# Shaping a nanobody against a phage tail assembly chaperone

The target is phage tail assembly chaperone protein E (also called 41 or 14) from Pseudomonadaceae.

Target sequence: MLQDELTITLSKPITIGAGDAALVYEKLELREPTAGELEKASRADTSVGVAINLIQMIAKIPRAAAEKIGQRDLARANEFFGAFTSGQSAAEAGQS

Starting nanobody, numbered sequentially along the chain: QVQLQESGGGLVQAGGSLRLSCAASGRTLRDDIMGWFRQAPGKEREFVAAIDYSGSVTNYADSVKGRFTISRDNAKNTVYLQMNSLKPEDTAVYYCAAEDVSNDPGSTRYWGQGTQVTVSS

Co-folded model of the target and the binder:
């Protein structure tokens, strides 16, 4: 059945920032995007950039963190987003 | 250029509480890790707490966990440090810091001028 939310535990935690002040991101908390979020994410120059934008907005993490997401975890996020539509989702647009 | 101005320091009895504020000017801090560091006389500056723009991802030094809380109000471009159950070893100059991570790993850290916190026994 369609899941409304998904928490992805990152296969490798992402560290952003320097030294002792660094912040560690261990999970992505995802939900169904709004139409506005899909539109804004779709402004990226590349299909991967669209996915990064969408995760950045929905999971509420810095761009630098979103850019460090491993391909395995990115694929899980894209599968989740694609489940909400059969056509023009940001994840499916990024694959076109 | 970002400018950081700390306030709220002072003299307080052990076991007391104090709230520090850090007002940022010059730019909006959307991609910054904001934080607090402290430096006691004769010691190196040490990390206290950090918070991302969302307010939901934080980090604390072990010595302050459970006693200090970092928070931020993005509408006011201001970061707070609520310090509870203060101990004499918390005595230090407290510095606000902003780390611009938009170009990580080439991030840049900016410092305020500091505010004195003195905890008497």
């Amino acid at each position: 059945m369609l899941q409304d939310e998904l928490t992805i535990t990152l296969s490798k935690p992402i560290t952003i920032g320097a030294g002792d002040a660094a912040l560690v991101y261990e999970k992505l908390e995802l939900r169904e995007p709004t139409a506005g979020e899909l539109e804004k994410a779709s402004r990226a120059d590349t299909s991967v950039g669209v996915a990064i934008n969408l995760i950045q907005m929905i999971a509420k993490i810095p761009r630098a963190a979103a850019e460090k997401i491993g391909q395995r975890d990115l694929a899980r996020a894209n599968e989740f987003f694609g489940a909400f539509t059969s056509g023009q989702s940001a994840a499916e647009a990024g694959q076109s | 250029q970002v400018q950081l101005q700390e306030s709220g320091g002072g003299l307080v009895q052990a076991g007391g509480s104090l709230r520090l504020s850090c007002a940022a000017s010059g730019r909006t801090l959307r991609d910054d890790i904001m934080g607090w560091f402290r430096q006691a006389p004769g010691k190196e500056r040490e990390f206290v707490a950090a918070i991302d723009y969302s307010g939901s991802v934080t980090n604390y030094a072990d010595s302050v966990k459970g006693r200090f809380t970092i928070s931020r109000d993005n509408a006011k471009n201001t970061v707070y440090l609520q310090m509870n159950s203060l101990k004499p070893e918390d005595t230090a100059v407290y510095y606000c810091a902003a780390e611009d991570v938009s170009n990580d790993p080439g991030s840049t850290r900016y410092w305020g001028q500091g505010t004195q916190v003195t905890v008497s026994s």

Every structure and binding effect described here is computed rather than measured.

## The CDR2 loop and the end of CDR3

Round 1 tries Ser56Thr in the binder's CDR2, where serine has no stable contact with the target. Relative to the starting design, the mutation gives an equivalent predicted binder. Threonine finds no lasting partner either, and Ser56 stays.

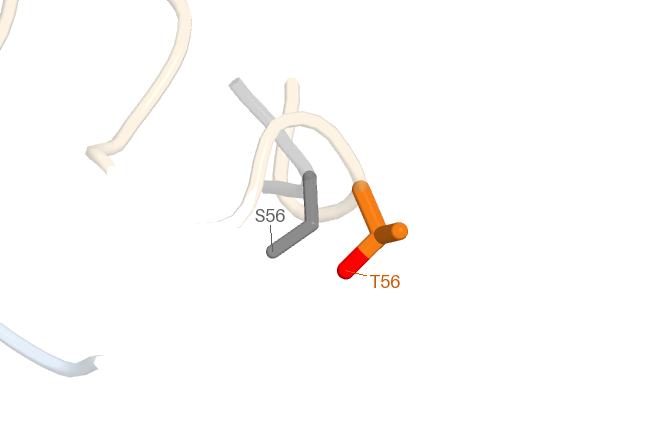
Ser56Thr, with the old side chain gray and the new one orange; target residues, blue in the close-ups, are too distant to appear here. Only one of the repeated predictions is pictured each time, with dashes for its possible hydrogen bonds; a bond that most other predictions lack is treated as absent in the text.

Round 2 tests Arg109His in CDR3, where arginine hydrogen-bonds to the backbone of target Ala18. Introduced into this binder, it is predicted to be a neutral change and is set aside. Histidine loses the contact, which suggests that this bond contributes little.

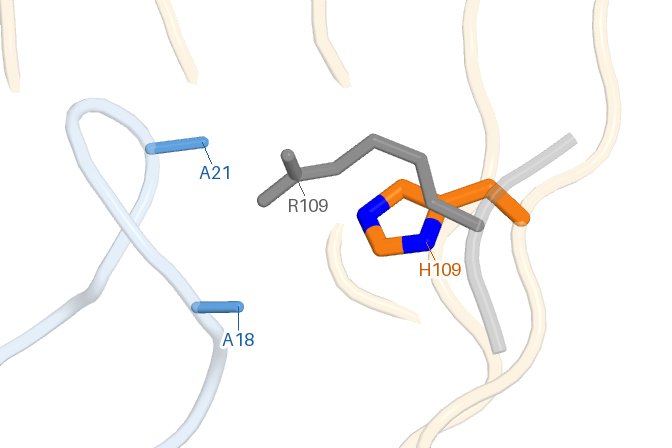
Arg109His with target Ala18 and Ala21.

In round 3, Val57Ala shortens a CDR2 side chain resting on target strand residues Leu23 and Tyr25. The binder is expected to bind more tightly, and this becomes the working design. Alanine keeps both contacts, while binder Asp52 reaches target Pro62 and binder Ser54 and Ser56 gain hydrogen bonds to the backbone of target Lys60. The smaller residue probably lets the loop settle closer.

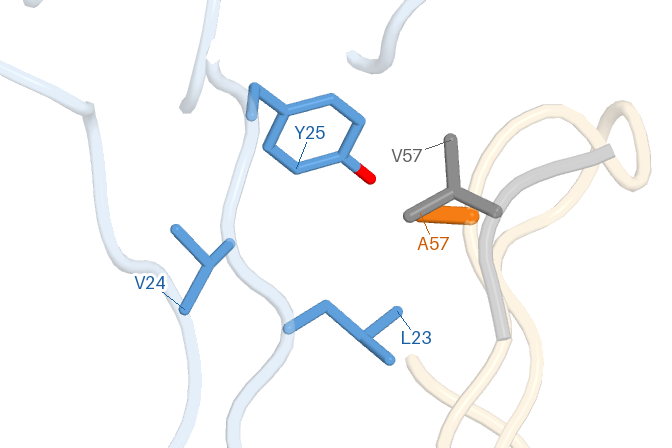
Val57Ala with target Leu23, Val24 and Tyr25.

## Along the target's loop and strand

Round 4 combines Asp31Asn + Asp52Asn. In CDR1, Asp31 grazes target Pro62, Arg63 and Ala64; in CDR2, Asp52 hydrogen-bonds to target Tyr25 and leans on Pro62. The model's output is severely impaired binding. Asn31 brushes only target Arg63, Asn52 bonds to and lies against Tyr25 but leaves Pro62, and binder Phe37 gains contact with target Ala21. Removing negative charge near target Lys60 and Arg63 may be the cost, though neither mutation can be singled out.

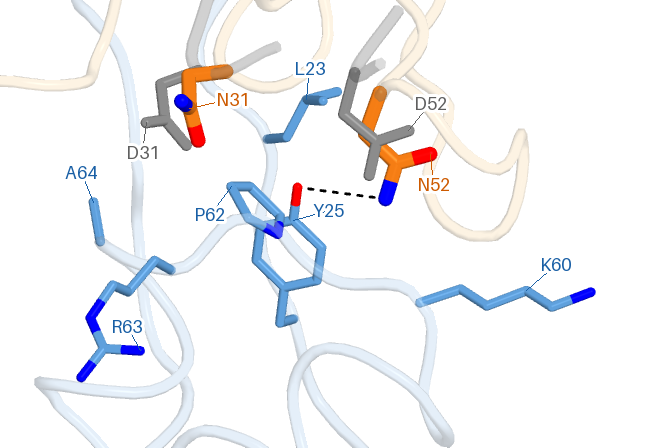
Asp31Asn + Asp52Asn with target Tyr25, Lys60, Pro62 and Arg63.

Round 5, Ala57Tyr, puts an aromatic ring where alanine meets target Leu23 and Tyr25. The computed verdict is reduced binding. Tyrosine contacts target Tyr25 and Ile61 and hydrogen-bonds to the Lys27 backbone, but gives up Leu23. Its bulk may prevent the close fit that alanine allows.

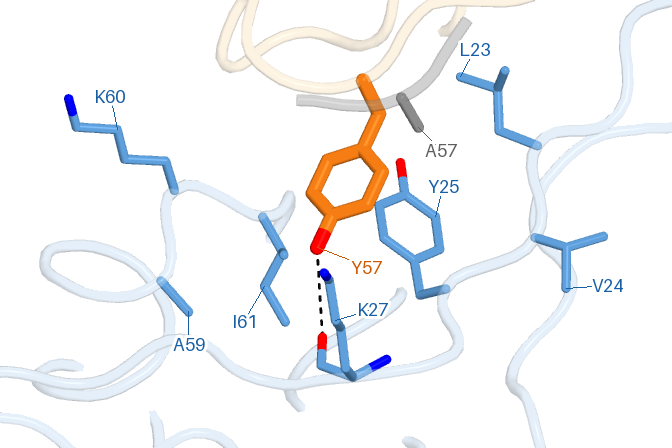
Ala57Tyr with target Leu23, Tyr25, Lys27 and Ile61.

Round 6 pairs Asp31Thr + Asn59Leu. Binder Asp31 skims target Pro62, Arg63 and Ala64, while Asn59 in CDR2 hydrogen-bonds to the backbone of target Asp20 and Ala22. Relative to the working design, the pair is predicted to make a far poorer binder. No reliable bound arrangement emerges, so contacts cannot show which mutation is responsible.

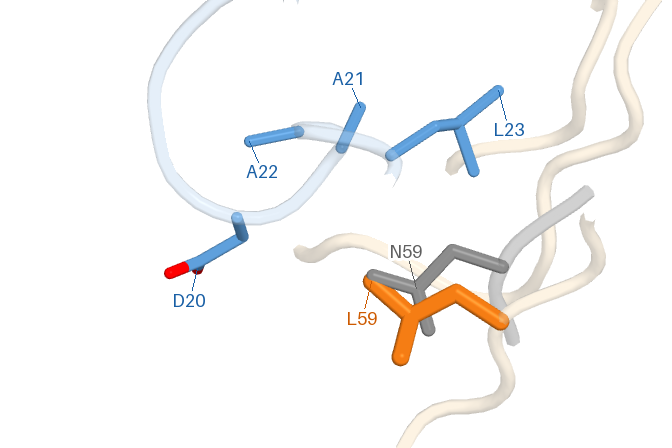
Asn59Leu, from the pair, with target Asp20 through Leu23.

Round 7 trims a CDR2 residue that only grazes target Leu23, with Ile51Val. In this binder, the change is modelled as neutral, and Ile51 stays. Valine makes the same marginal contact, so the missing methyl group probably does little at the interface.

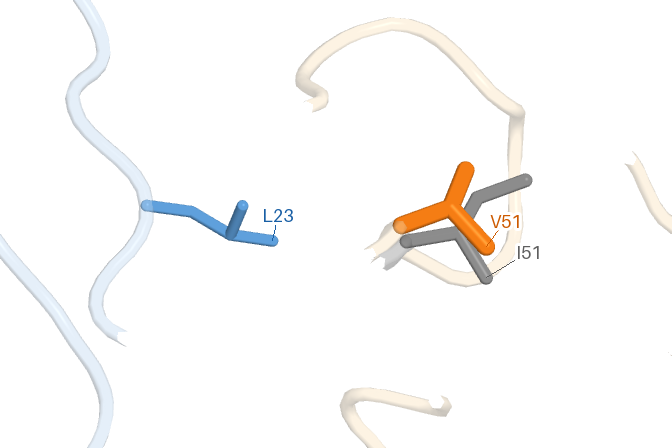
Ile51Val with target Leu23.

Round 8 applies Asn59Leu alone, replacing the amide that bonds to target Asp20 and Ala22. The binder is expected to bind far less tightly. Again it cannot be placed with confidence, so this mutation suffices for a loss like that in round 6. Leucine resembles asparagine in size, but its side chain cannot hydrogen-bond, which is the likely problem.

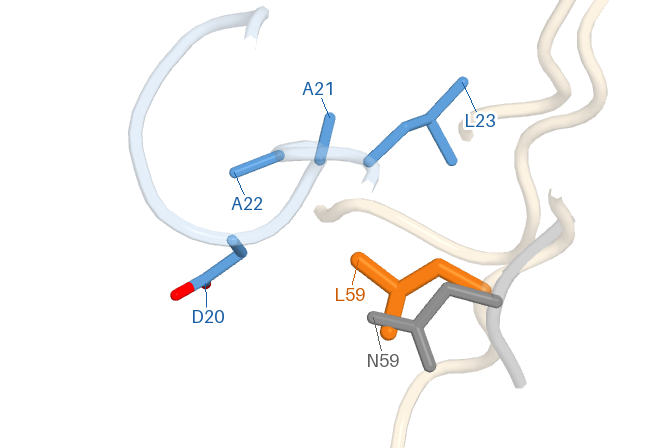
Asn59Leu alone with target Asp20, Ala21, Ala22 and Leu23.

Round 9 exchanges the same backbone-binding amide for a phenol ring, with Asn59Tyr. The model returns greatly impaired binding and no dependable complex. Tyrosine can hydrogen-bond, but its hydroxyl presumably sits too far out to stand in for the compact amide.

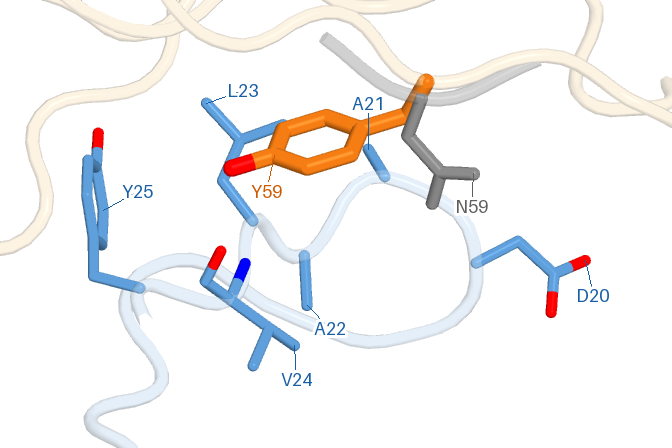
Asn59Tyr overlaid on the earlier design's pose, with target Asp20 through Tyr25.

Round 10 introduces Ala50Asp in CDR2, where the methyl group rests against target Ala21. The predicted verdict is sharply reduced binding. The bound arrangement is uncertain, but a larger, charged group would plausibly crowd this nonpolar contact and shed water without compensation.

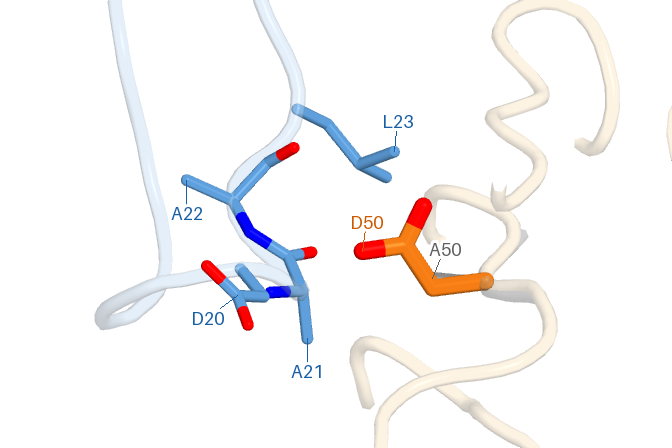
Ala50Asp overlaid on the earlier design's pose, with target Asp20 through Leu23.

## CDR2 and the target backbone

Round 11 tests Ser56Gln + Asn59Ala on a working design that still carries only Val57Ala. Both old residues bond to the target backbone, serine at Lys60 and asparagine at Asp20 and Ala22. The pair makes the nanobody a poorer predicted binder. Gln56 merely skims target Lys27 and Ala59 through Ile61, and binder Ala59 brushes target Ala22 and Leu23. The lost hydrogen bonds probably matter, though each mutation's share is unknown.

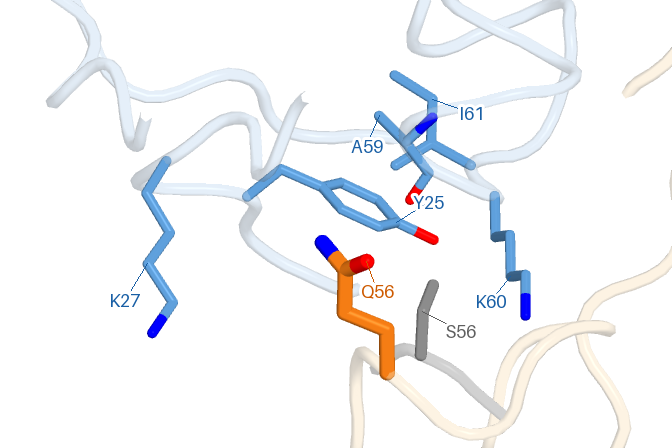
Ser56Gln, from the pair, with target Lys27, Ala59, Lys60 and Ile61.

Round 12 revisits Ser56Thr, now that serine bonds to the backbone of target Lys60. Introduced here, it is a predicted improvement and joins the working design. Threonine keeps that bond while binder Ser54 loses its own, so the contacts do not readily explain the gain. The contrast with round 1 suggests that threonine helps only once Val57Ala has brought this position against the target.

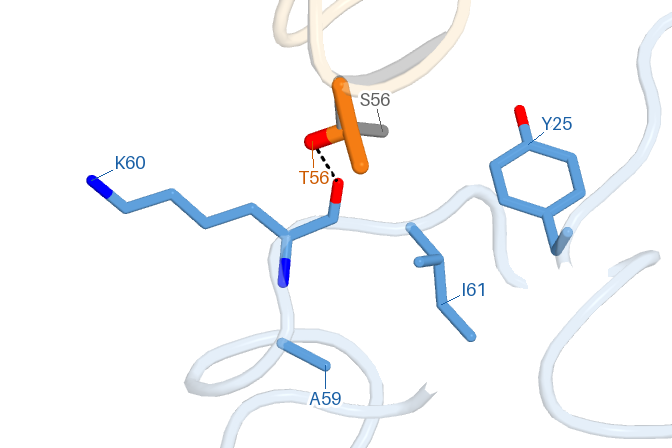
Ser56Thr with target Tyr25, Ala59, Lys60 and Ile61.

Round 13, Ala57Asn, places an amide where alanine touches target Leu23 and Tyr25. The binder is expected to bind less tightly. Asparagine retains both contacts and adds a hydrogen bond to the backbone of target Val24. As with tyrosine, an extra bond apparently cannot offset extra size.

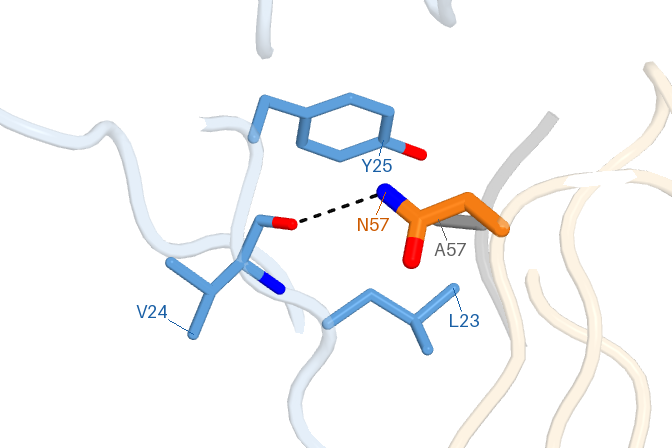
Ala57Asn with target Leu23, Val24 and Tyr25.

## Around target Ala18 and Leu23

Round 14 tries Ser107Thr in CDR3, where serine lightly touches target Ala18. The model reports essentially unaltered binding, and Ser107 stays. Threonine's contact is equally faint, as might be expected at the edge of an interface.

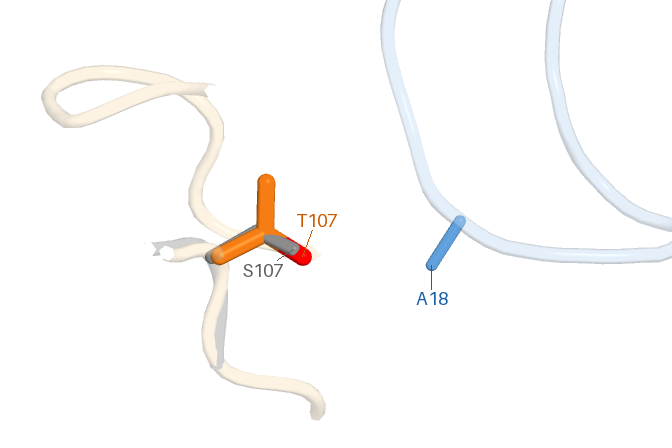
Ser107Thr with target Ala18.

In round 15, Ile33Thr alters a CDR1 residue nestled against target Ile16 and Leu23. The computed verdict is greatly reduced binding. Threonine reaches Leu23 but not Ile16, and being shorter and more polar, it probably leaves this hydrophobic patch poorly covered.

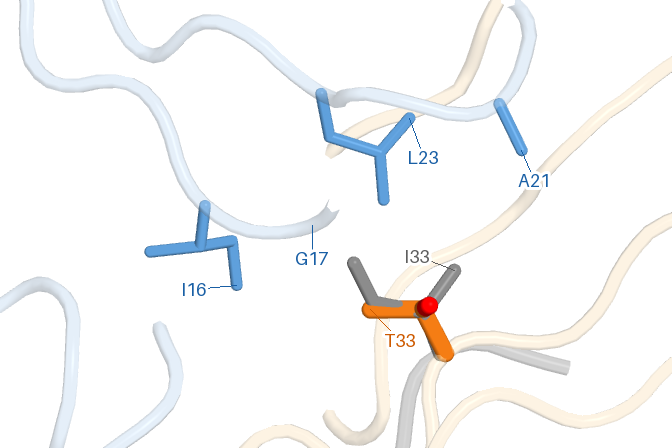
Ile33Thr with target Ile16 and Leu23.

Round 16 combines Arg30Glu + Ile51Arg. Arg30 in CDR1 has no persistent target contact, and Ile51 in CDR2 just brushes target Leu23. Relative to the working design, the pair makes a better predicted binder, and both are carried forward. Glu30 stays unengaged, Arg51 only grazes Leu23, and binder Asp52 loses a contact with that target residue. These contacts do not explain the gain, and neither mutation can take the credit alone.

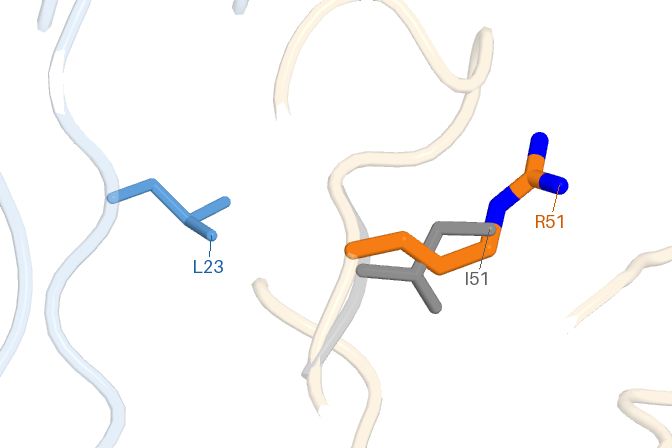
Ile51Arg, from the pair, with target Leu23.

## Across the target's loops

Round 17 tests Ser54Lys at a CDR2 position lying against target Lys60. In this binder, it is predicted to be neutral and is not kept. Lysine preserves the contact, and binder Thr56 gains one with target Ile61. The flexible lysines may simply hold their like charges apart.

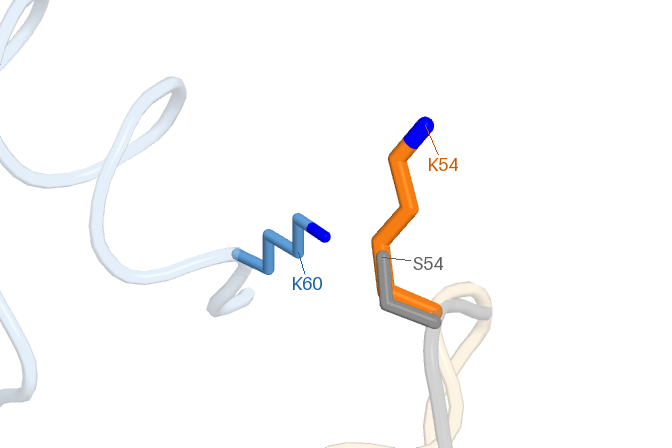
Ser54Lys with target Lys60.

Round 18 makes Asp52Val, where aspartate hydrogen-bonds to target Tyr25 and sits against Tyr25 and Pro62. The binder is expected to bind much less tightly. Valine touches target Leu23 and Pro62 but forms no hydrogen bond. Binder Ser54 also loses target Lys60, and binder Thr56 loses both Tyr25 and its bond to Lys60, suggesting that aspartate positions this whole stretch of CDR2.

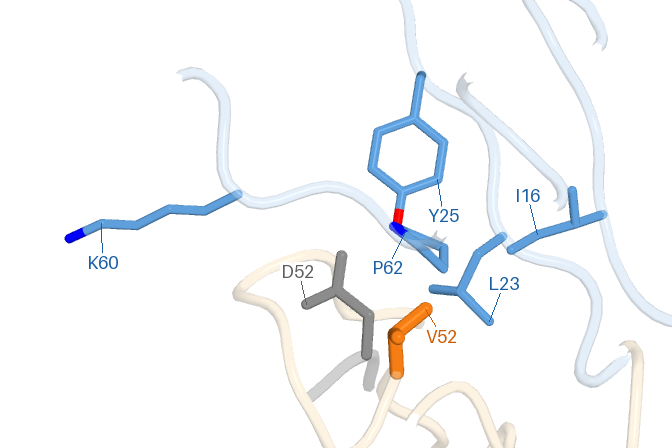
Asp52Val with target Leu23, Tyr25, Lys60 and Pro62.

Round 19 pairs Asp31Pro + Asn59Ile. Binder Asp31 now hydrogen-bonds to target Gln56 and the Arg63 backbone, while binder Asn59 still holds the backbone of target Asp20 and Ala22. The model's output is impaired binding, and the pair is dropped. Pro31 has no stable contact, and Ile59 rests on target Leu23 instead. Lost hydrogen bonds at either position, or both, could be the cause.

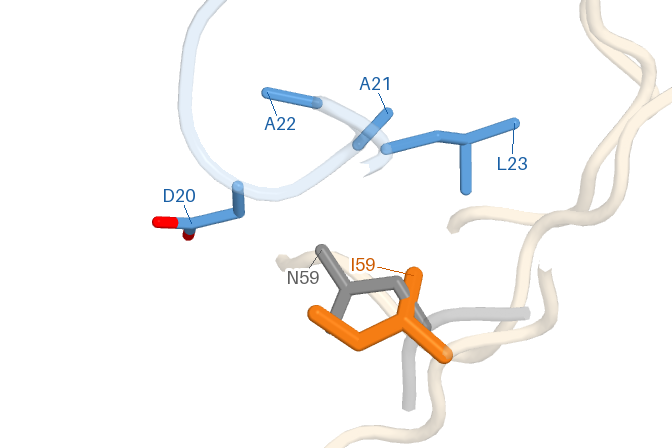
Asn59Ile, from the pair, with target Asp20 through Leu23.

## The whole interface

The best design is the one from round 16, carrying Arg30Glu + Ile51Arg + Ser56Thr + Val57Ala. It is predicted to bind far better than the starting nanobody, with a confidently modelled interface.

Final sequence: QVQLQESGGGLVQAGGSLRLSCAASGRTLEDDIMGWFRQAPGKEREFVAARDYSGTATNYADSVKGRFTISRDNAKNTVYLQMNSLKPEDTAVYYCAAEDVSNDPGSTRYWGQGTQVTVSS

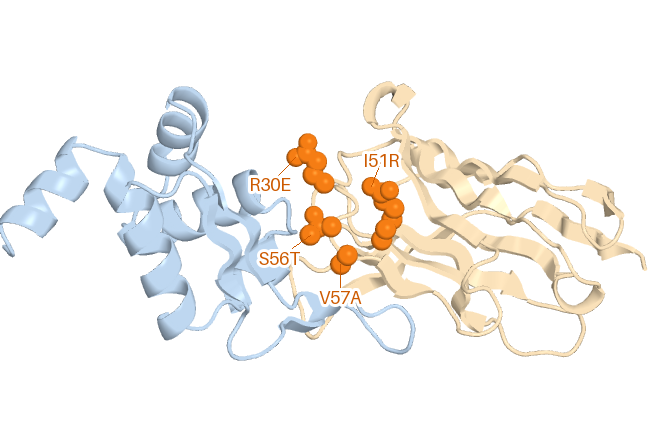
The final complex, with the target pale blue, the binder pale orange and the mutated side chains as orange spheres.

The predictions favor a compact CDR2 with well-placed polar groups. On the binder, that means Asn59 for the backbone of target Asp20 and Ala22, Asp52 for target Tyr25, and Thr56, alongside Ala57, for the backbone of target Lys60. They also favor nonpolar residues of matching size: small Ala57 against target Leu23 and Tyr25, small Ala50 against target Ala21, and the larger Ile33 across target Ile16 and Leu23. Binder Glu30 and Arg51 are favored as a pair, for unclear reasons, while positions 54, 107 and 109 tolerate the replacements tried.

The same predictions argue against bulk at binder position 57, aspartate at 50, a shorter polar residue at 33, and replacing Asp52 or Asn59. On this surface, preserving a close fit appears to matter more than adding hydrogen bonds.